# Replacements in a minibinder against a Triticum protein kinase

The target was a non-specific serine/threonine protein kinase from Triticum, possibly a single domain of it.

Target sequence: MSVSPTEMTDSEKLAALEKALLDESAGPIDLPISLLKTITGNFSKAREIGQGSYGVVYKGELPSGGTIAVKKLFPIAGMEDKHFKSEVEVACLVGVKQKHTVRLLGYCSEMQQVMISYHDEFLWANLQQRLLCFEYLPKGCLADYLSDASCGLPWTTRYQIIKGVCEGLHYLHQRRIIHMDLKPRNVLLDDNMTPRIADFSLSCRLSENQSWAISEDMVGTM

Starting binder: MEEEILKALAEIIEAVRKQKDSDGDEIEVSPETVEKLQKYAKDNGGALAYEISVSRKDKEEEYSFTITPDGVKLKSPDGNKFTVKAKKD

A model of the two together, with the target as the first chain:
Amino acid sequence: MSVSPTEMTDSEKLAALEKALLDESAGPIDLPISLLKTITGNFSKAREIGQGSYGVVYKGELPSGGTIAVKKLFPIAGMEDKHFKSEVEVACLVGVKQKHTVRLLGYCSEMQQVMISYHDEFLWANLQQRLLCFEYLPKGCLADYLSDASCGLPWTTRYQIIKGVCEGLHYLHQRRIIHMDLKPRNVLLDDNMTPRIADFSLSCRLSENQSWAISEDMVGTM
Amino acid sequence: MEEEILKALAEIIEAVRKQKDSDGDEIEVSPETVEKLQKYAKDNGGALAYEISVSRKDKEEEYSFTITPDGVKLKSPDGNKFTVKAKKD
Repeated sequence: MSVSPTEMTDSEKLAALEKALLDESAGPIDLPISLLKTITGNFSKAREIGQGSYGVVYKGELPSGGTIAVKKLFPIAGMEDKHFKSEVEVACLVGVKQKHTVRLLGYCSEMQQVMISYHDEFLWANLQQRLLCFEYLPKGCLADYLSDASCGLPWTTRYQIIKGVCEGLHYLHQRRIIHMDLKPRNVLLDDNMTPRIADFSLSCRLSENQSWAISEDMVGTM
Repeated sequence: MEEEILKALAEIIEAVRKQKDSDGDEIEVSPETVEKLQKYAKDNGGALAYEISVSRKDKEEEYSFTITPDGVKLKSPDGNKFTVKAKKD
């Protein structure tokens, strides 16, 4: 038995992730890609639950029966690291108990070496893998409810959603966090139809002076 | 699906490496390879950018790919830019 006492094993990280689903005060966990492959069936197509501009979202199942959403980021040159860091940093700034944001449970950033055989030659590619693990919200995104003409939401529910998004944005703006990509697809719904803002990959943090300058620039370009 | 995309990119990389006397800025690969990459981009957000580091014979080479439903382009380690086209005939 030679596991270093300063390093968590995959089993210990899985246990921490299981605990995080039950304990809303836990911060995001640094997770190995091997664990994420296991709980998603090696990122199987059957477990895909959504696609966004910057990645594919999979349903991850834990041994306890708990579920999480695992977002595997696309390999976008020069920008994927910034998007990954933005998600993690925003999660730390908003805290684990914000009512109107989707909770980040964990993250993974690992270099994967892949051997590619083409004819009689071998290539060794180094690919950076970046993944984000969020709470799973089975009711899905607002866009799906708006695009289905047969799925009309009651006015009271629509008002609740609009109010909740505004409250979430106010909370973020008080912390000088600007989402930059807010749209119905980035508003998820919990079991009570309470909205949660998702996808902070394009978000930025402003100083007081930048807050003013960005508002003026938007007016100037219109 | 990722493995298939990487094999498609490998074909393009090998075509670039074999083009020593340069017939311009075009690289020809199988039609199936072009169609696979374009469909993948269409199904995955419309425009993907890959930066791949490849180790070969102790030499590390970086390739930058832009994959869209309309076409595939790349930048070789030398900074040369290529447009990928399907082989004809």

All structures and binding outcomes here were predicted, and none was checked by experiment.

## L6A and Y50K

With L6A in helix 1 and Y50K in strand 2, the design ranked lower than the starting binder, which served as the template. L6 had rested against target L127, and Y50 against target P75. The new complex could not be modelled reliably, but both replacements removed large nonpolar surfaces, a plausible cost.

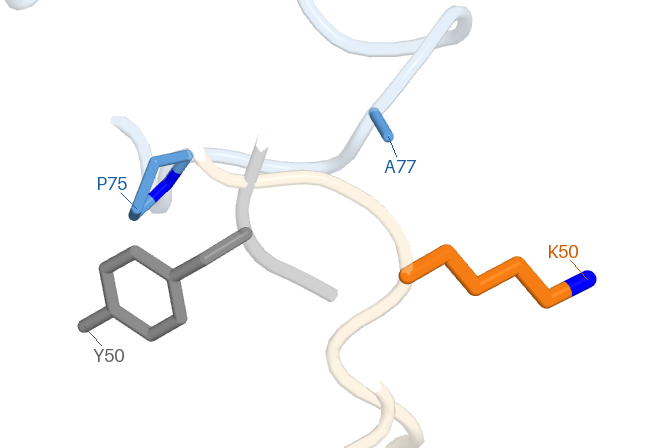
Y50K overlaid on the earlier pose near target P75 and A77, with the old side chain gray, the new one orange and target residues blue. Here and below, any dashes link polar atoms that lie close in one sampled model; only those that persist from model to model count as bonds in the text.

## V54M and R56K

V54M in strand 2 and R56K in the following loop left predicted affinity about level. In a shifted pose, the longer methionine kept valine's contact with target L123 and reached target E121. Lysine, though still positive, only grazed E121, where arginine had formed a salt bridge. The template was kept.

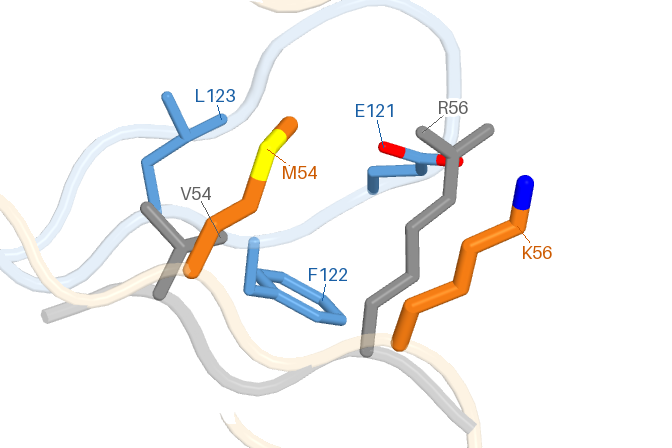
V54M and R56K near target E121, F122 and L123, with the old binder overlaid on the new pose.

## L6I and E14G

The helix 1 replacements L6I and E14G were predicted to diminish binding, and no dependable pose emerged. L6 had touched target L127, while E14 lay on target Y118, near the like charge of E121. Isoleucine and especially glycine favor helices less than the residues they replaced, which may have mattered.

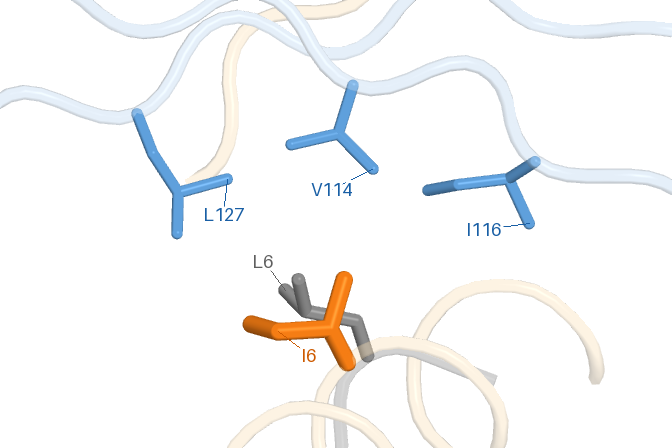
L6I near target V114, I116 and L127.

## E11W and N44F

Combining E11W in helix 1 with N44F in helix 2 gave a poorer predicted binder. E11 had leaned on target Y118, and N44 on target F74. Aromatic rings can pair well, but these may have been too bulky; the pose was too uncertain to tell.

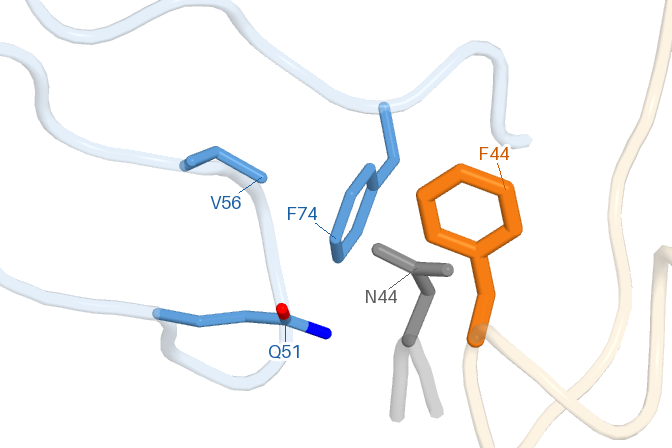
N44F near target Q51, V56 and F74.

## L48A and S55A

Two strand 2 replacements, L48A and S55A, made little difference to the ranking and were not kept. L48 had lacked a stable contact, and alanine merely brushed target P75. As the pose shifted, position 55 lost its backbone hydrogen bond to target W124, while binder E51 gained one to target N126, perhaps in compensation.

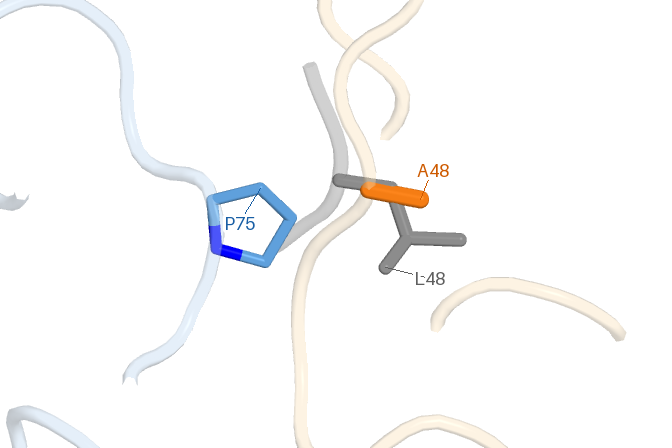
L48A near target P75, with the old binder overlaid on the new pose.

## E2L and E51Q

Predicted affinity was lower with E2L in helix 1 and E51Q in strand 2, and the binder's placement became uncertain. Leucine could not reproduce E2's salt bridge to target K72, although V54M/R56K and L48A/S55A had lost that bridge without penalty. E51 had made no lasting contact, so the cause remained unclear.

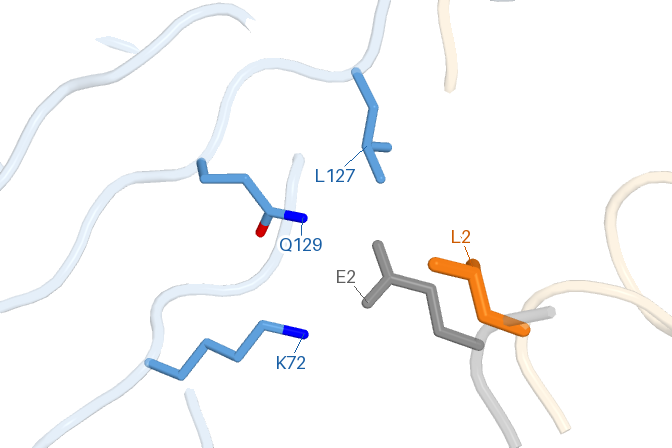
E2L near target K72, L127 and Q129.

## L6I and I52K

Pairing L6I with I52K in strand 2 ranked far lower, without a trustworthy pose. Both original side chains had met target L127, and I52 also touched target A125. Placing a charge on this nonpolar patch was probably costly, though L6I may have contributed.

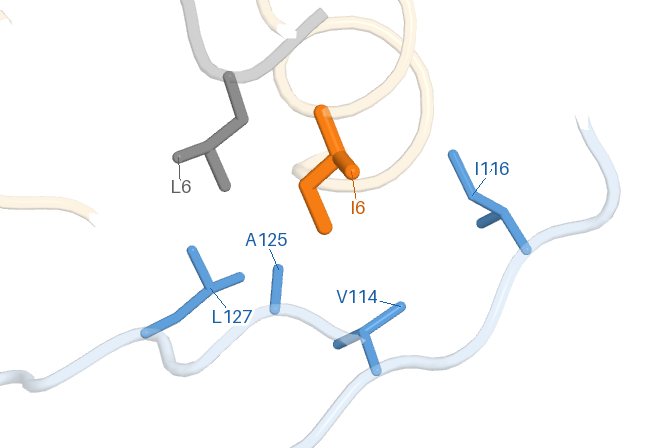
L6I near target V114, I116, A125 and L127.

## E2D and E14R

The design with E2D and E14R, both in helix 1, was predicted to bind about as tightly as the template. The shorter aspartate lost the salt bridge to target K72. Arginine removed the like-charge pairing with target E121 and lay against target Y118 and H119. With no net gain, neither was retained.

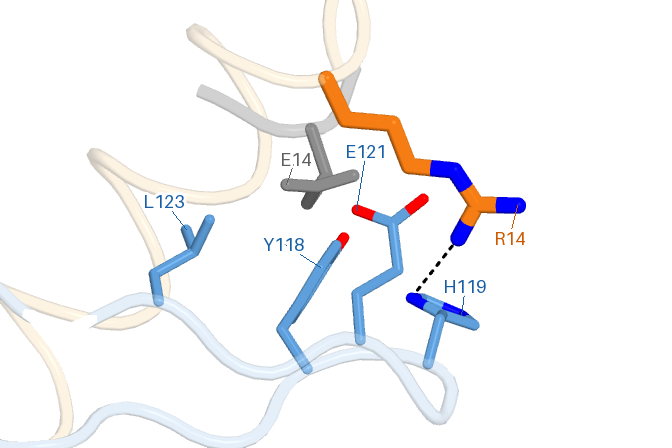
E14R near target Y118, H119, E121 and L123.

## V54W and R56V

V54W and R56V left the ranking essentially unchanged, and the template stood. Tryptophan extended position 54's contact from target L123 to Y118, while valine traded the salt bridge with target E121 for simple packing. This end of strand 2 appeared tolerant of varied size and charge.

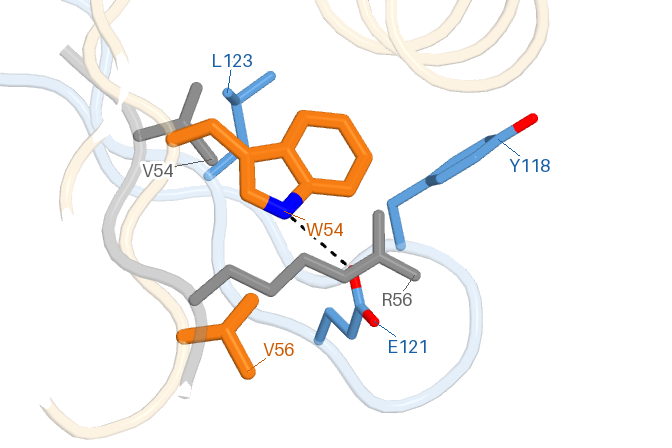
V54W and R56V near target Y118, E121 and L123, with the old binder overlaid on the new pose.

## K7Q and N44A

K7Q in helix 1 and N44A in helix 2 were predicted to boost binding greatly, and this design became the template. Lysine had scarcely reached target I116, whereas glutamine's amide hydrogen-bonded to the backbone of target S117. Alanine kept asparagine's contact with target F74, and its small size may have let the surfaces close up. Binder Y40 now also met F74, L48 met target P75, and S53 formed a backbone hydrogen bond with target W124. Neither replacement could be credited alone.

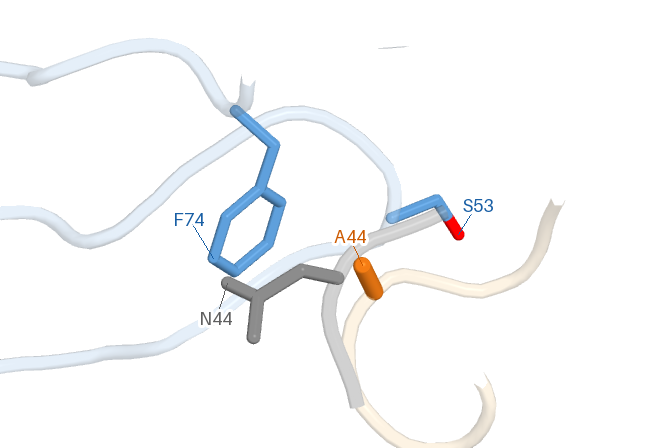
N44A near target S53 and F74, with the old binder overlaid on the new pose.

## G46V and S55P

Adding G46V, in the loop before strand 2, and S55P gave a better predicted binder and the next template. Neither position had held a steady contact in the preceding template. Valine now nestled against target Y54, I76 and Q210, and the proline ring lay on target W124. Both added nonpolar contact and restricted the backbone, either of which might have helped.

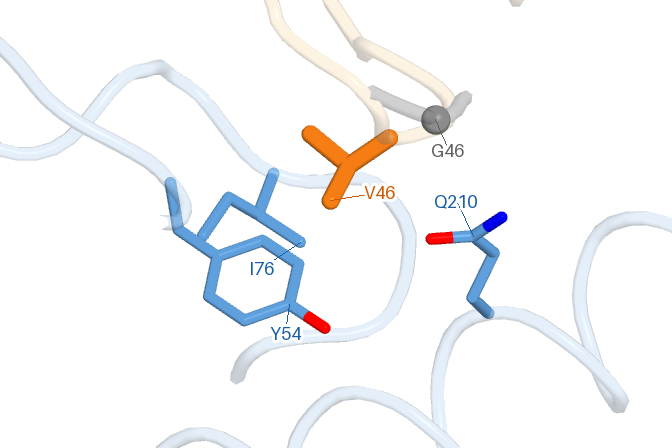
G46V near target Y54, I76 and Q210, with the old binder overlaid on the new pose.

## A10N and D43S

With A10N in helix 1 and D43S in helix 2, the binder was predicted to bind much more weakly. Serine preserved position 43's backbone hydrogen bond to target Q51. Asparagine, however, touched target L123 instead of Y118, and helix 1 lost its hydrogen bonds from Q7 to target S117 and from E14 to target H119. The larger residue at position 10 may have unseated the helix.

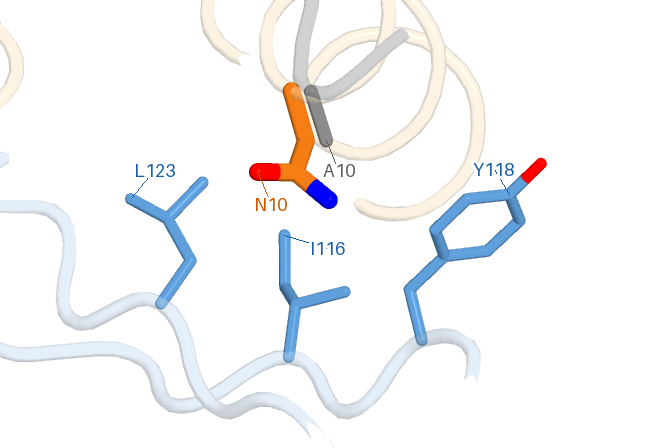
A10N near target I116, Y118 and L123.

## A44R and E51Q

A44R together with E51Q ranked far below the template. Arginine still touched target F74, but the pose moved. Position 51 lost its backbone hydrogen bond to target N126, and binder R17 its salt bridge to target E121. Crowding at position 44 would fit the earlier N44F result, yet E51Q had also appeared in a lower-ranked design.

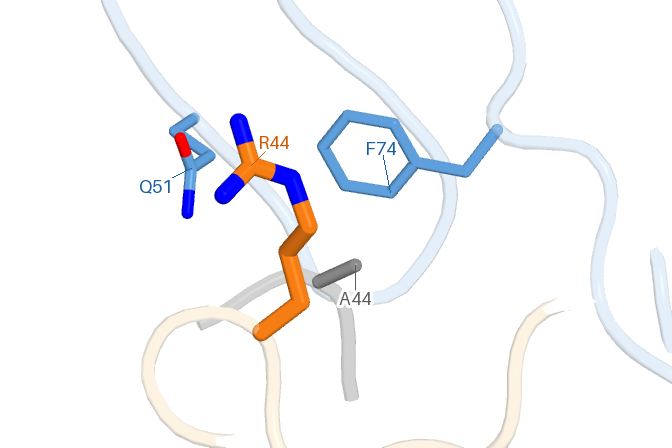
A44R near target Q51 and F74.

## A49S and S53V

Predicted affinity was higher with A49S and S53V in strand 2, and both entered the template. Like alanine, S49 made a backbone hydrogen bond with target P75 and touched A77. V53 kept the backbone bond to target W124 but gave up serine's hydrogen bond to N126. The contacts did not explain the gain; valine's preference for strands was one possibility.

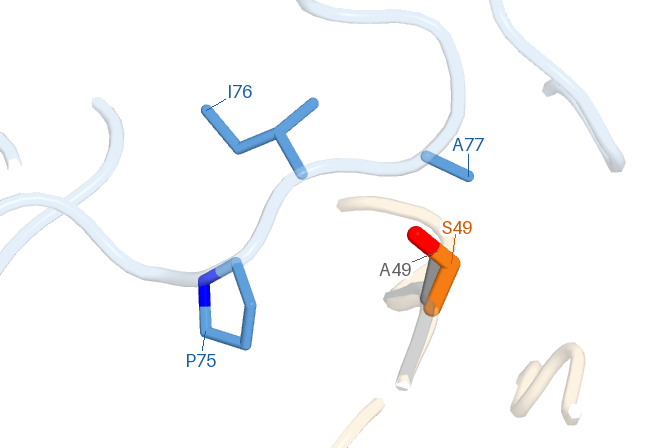
A49S near target P75, I76 and A77.

## E14H and V54A

E14H and V54A had no appreciable effect on predicted binding and were set aside. Histidine stayed against target Y118 but lost glutamate's hydrogen bonds to Y118 and H119. Alanine still reached target L123, suggesting that position 54 needed little bulk.

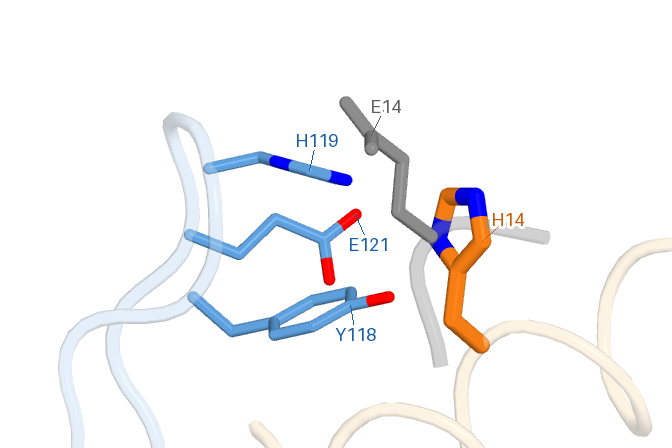
E14H near target Y118, H119 and E121.

## E14H and I52F

Coupled with I52F, E14H again ranked level with the template, which was retained. Histidine packed against target Y118 and H119 in place of the hydrogen bonds. Phenylalanine kept isoleucine's contacts with target L123 and A125 but not I116. Unlike lysine, it preserved the site's nonpolar character, probably explaining the tolerance.

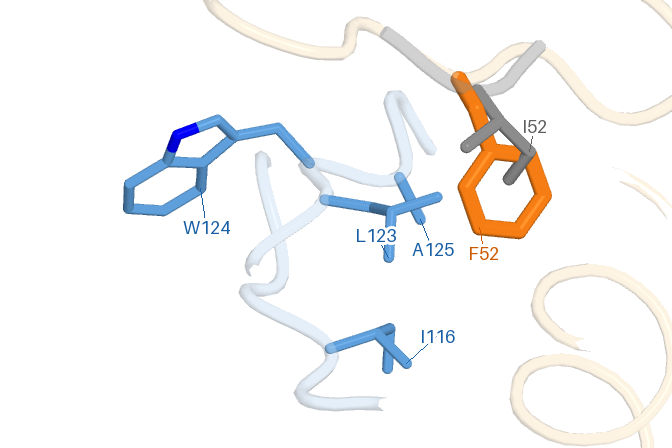
I52F near target I116, L123, W124 and A125.

## A10L and E51P

A10L with E51P made a much poorer predicted binder. Leucine met target I116 and L123 instead of Y118, and as with A10N, binder Q7 and I13 lost their holds on target S117 and L123. Proline, which has no backbone NH, lost position 51's hydrogen bond to target N126. Either disruption could have accounted for the drop.

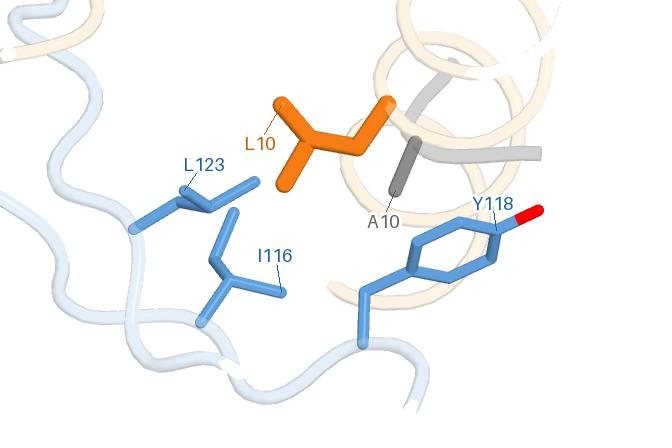
A10L near target I116, Y118 and L123.

## What the predictions favored

The best design carried K7Q, N44A, G46V, A49S, S53V and S55P. It ranked far above the starting binder, with a confidently modelled interface.

Final binder: MEEEILQALAEIIEAVRKQKDSDGDEIEVSPETVEKLQKYAKDAGVALSYEIVVPRKDKEEEYSFTITPDGVKLKSPDGNKFTVKAKKD

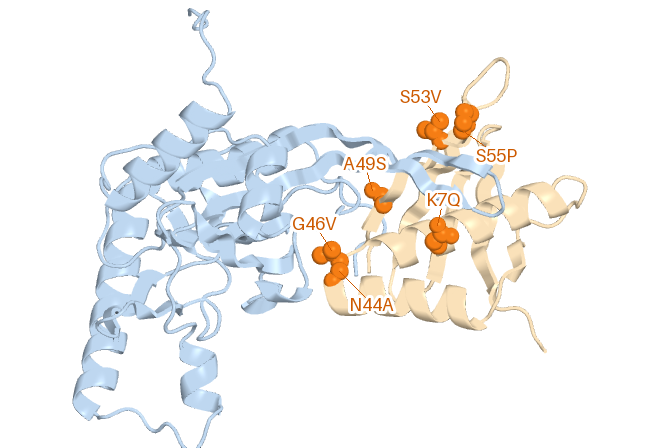
The final complex, with the target pale blue, the binder pale orange and side chains differing from the start as orange spheres.

Because replacements came in pairs, preferences at single positions remained inferences. The predictions favored a binder strand making backbone hydrogen bonds from positions 49, 51 and 53 to target P75, N126 and W124, with proline at 55 against W124. Beside it, nonpolar L6 and I52 covered the patch formed by target V114, I116, L123 and A125, while a small A10 faced target Y118 and the Q7 amide reached the target S117 backbone. Around target Y54, F74, P75 and I76, the preferred arrangement was a small A44 with hydrophobic V46, L48 and Y50.

Binder positions 54 and 56 accepted varied side chains, and 14 accepted arginine or histidine. The changes to avoid, judging from the lower-ranked designs, were larger residues at 10 or 44, a charge at 52, and replacement of L6 or E51, particularly with a proline at 51 that interrupted the backbone pairing.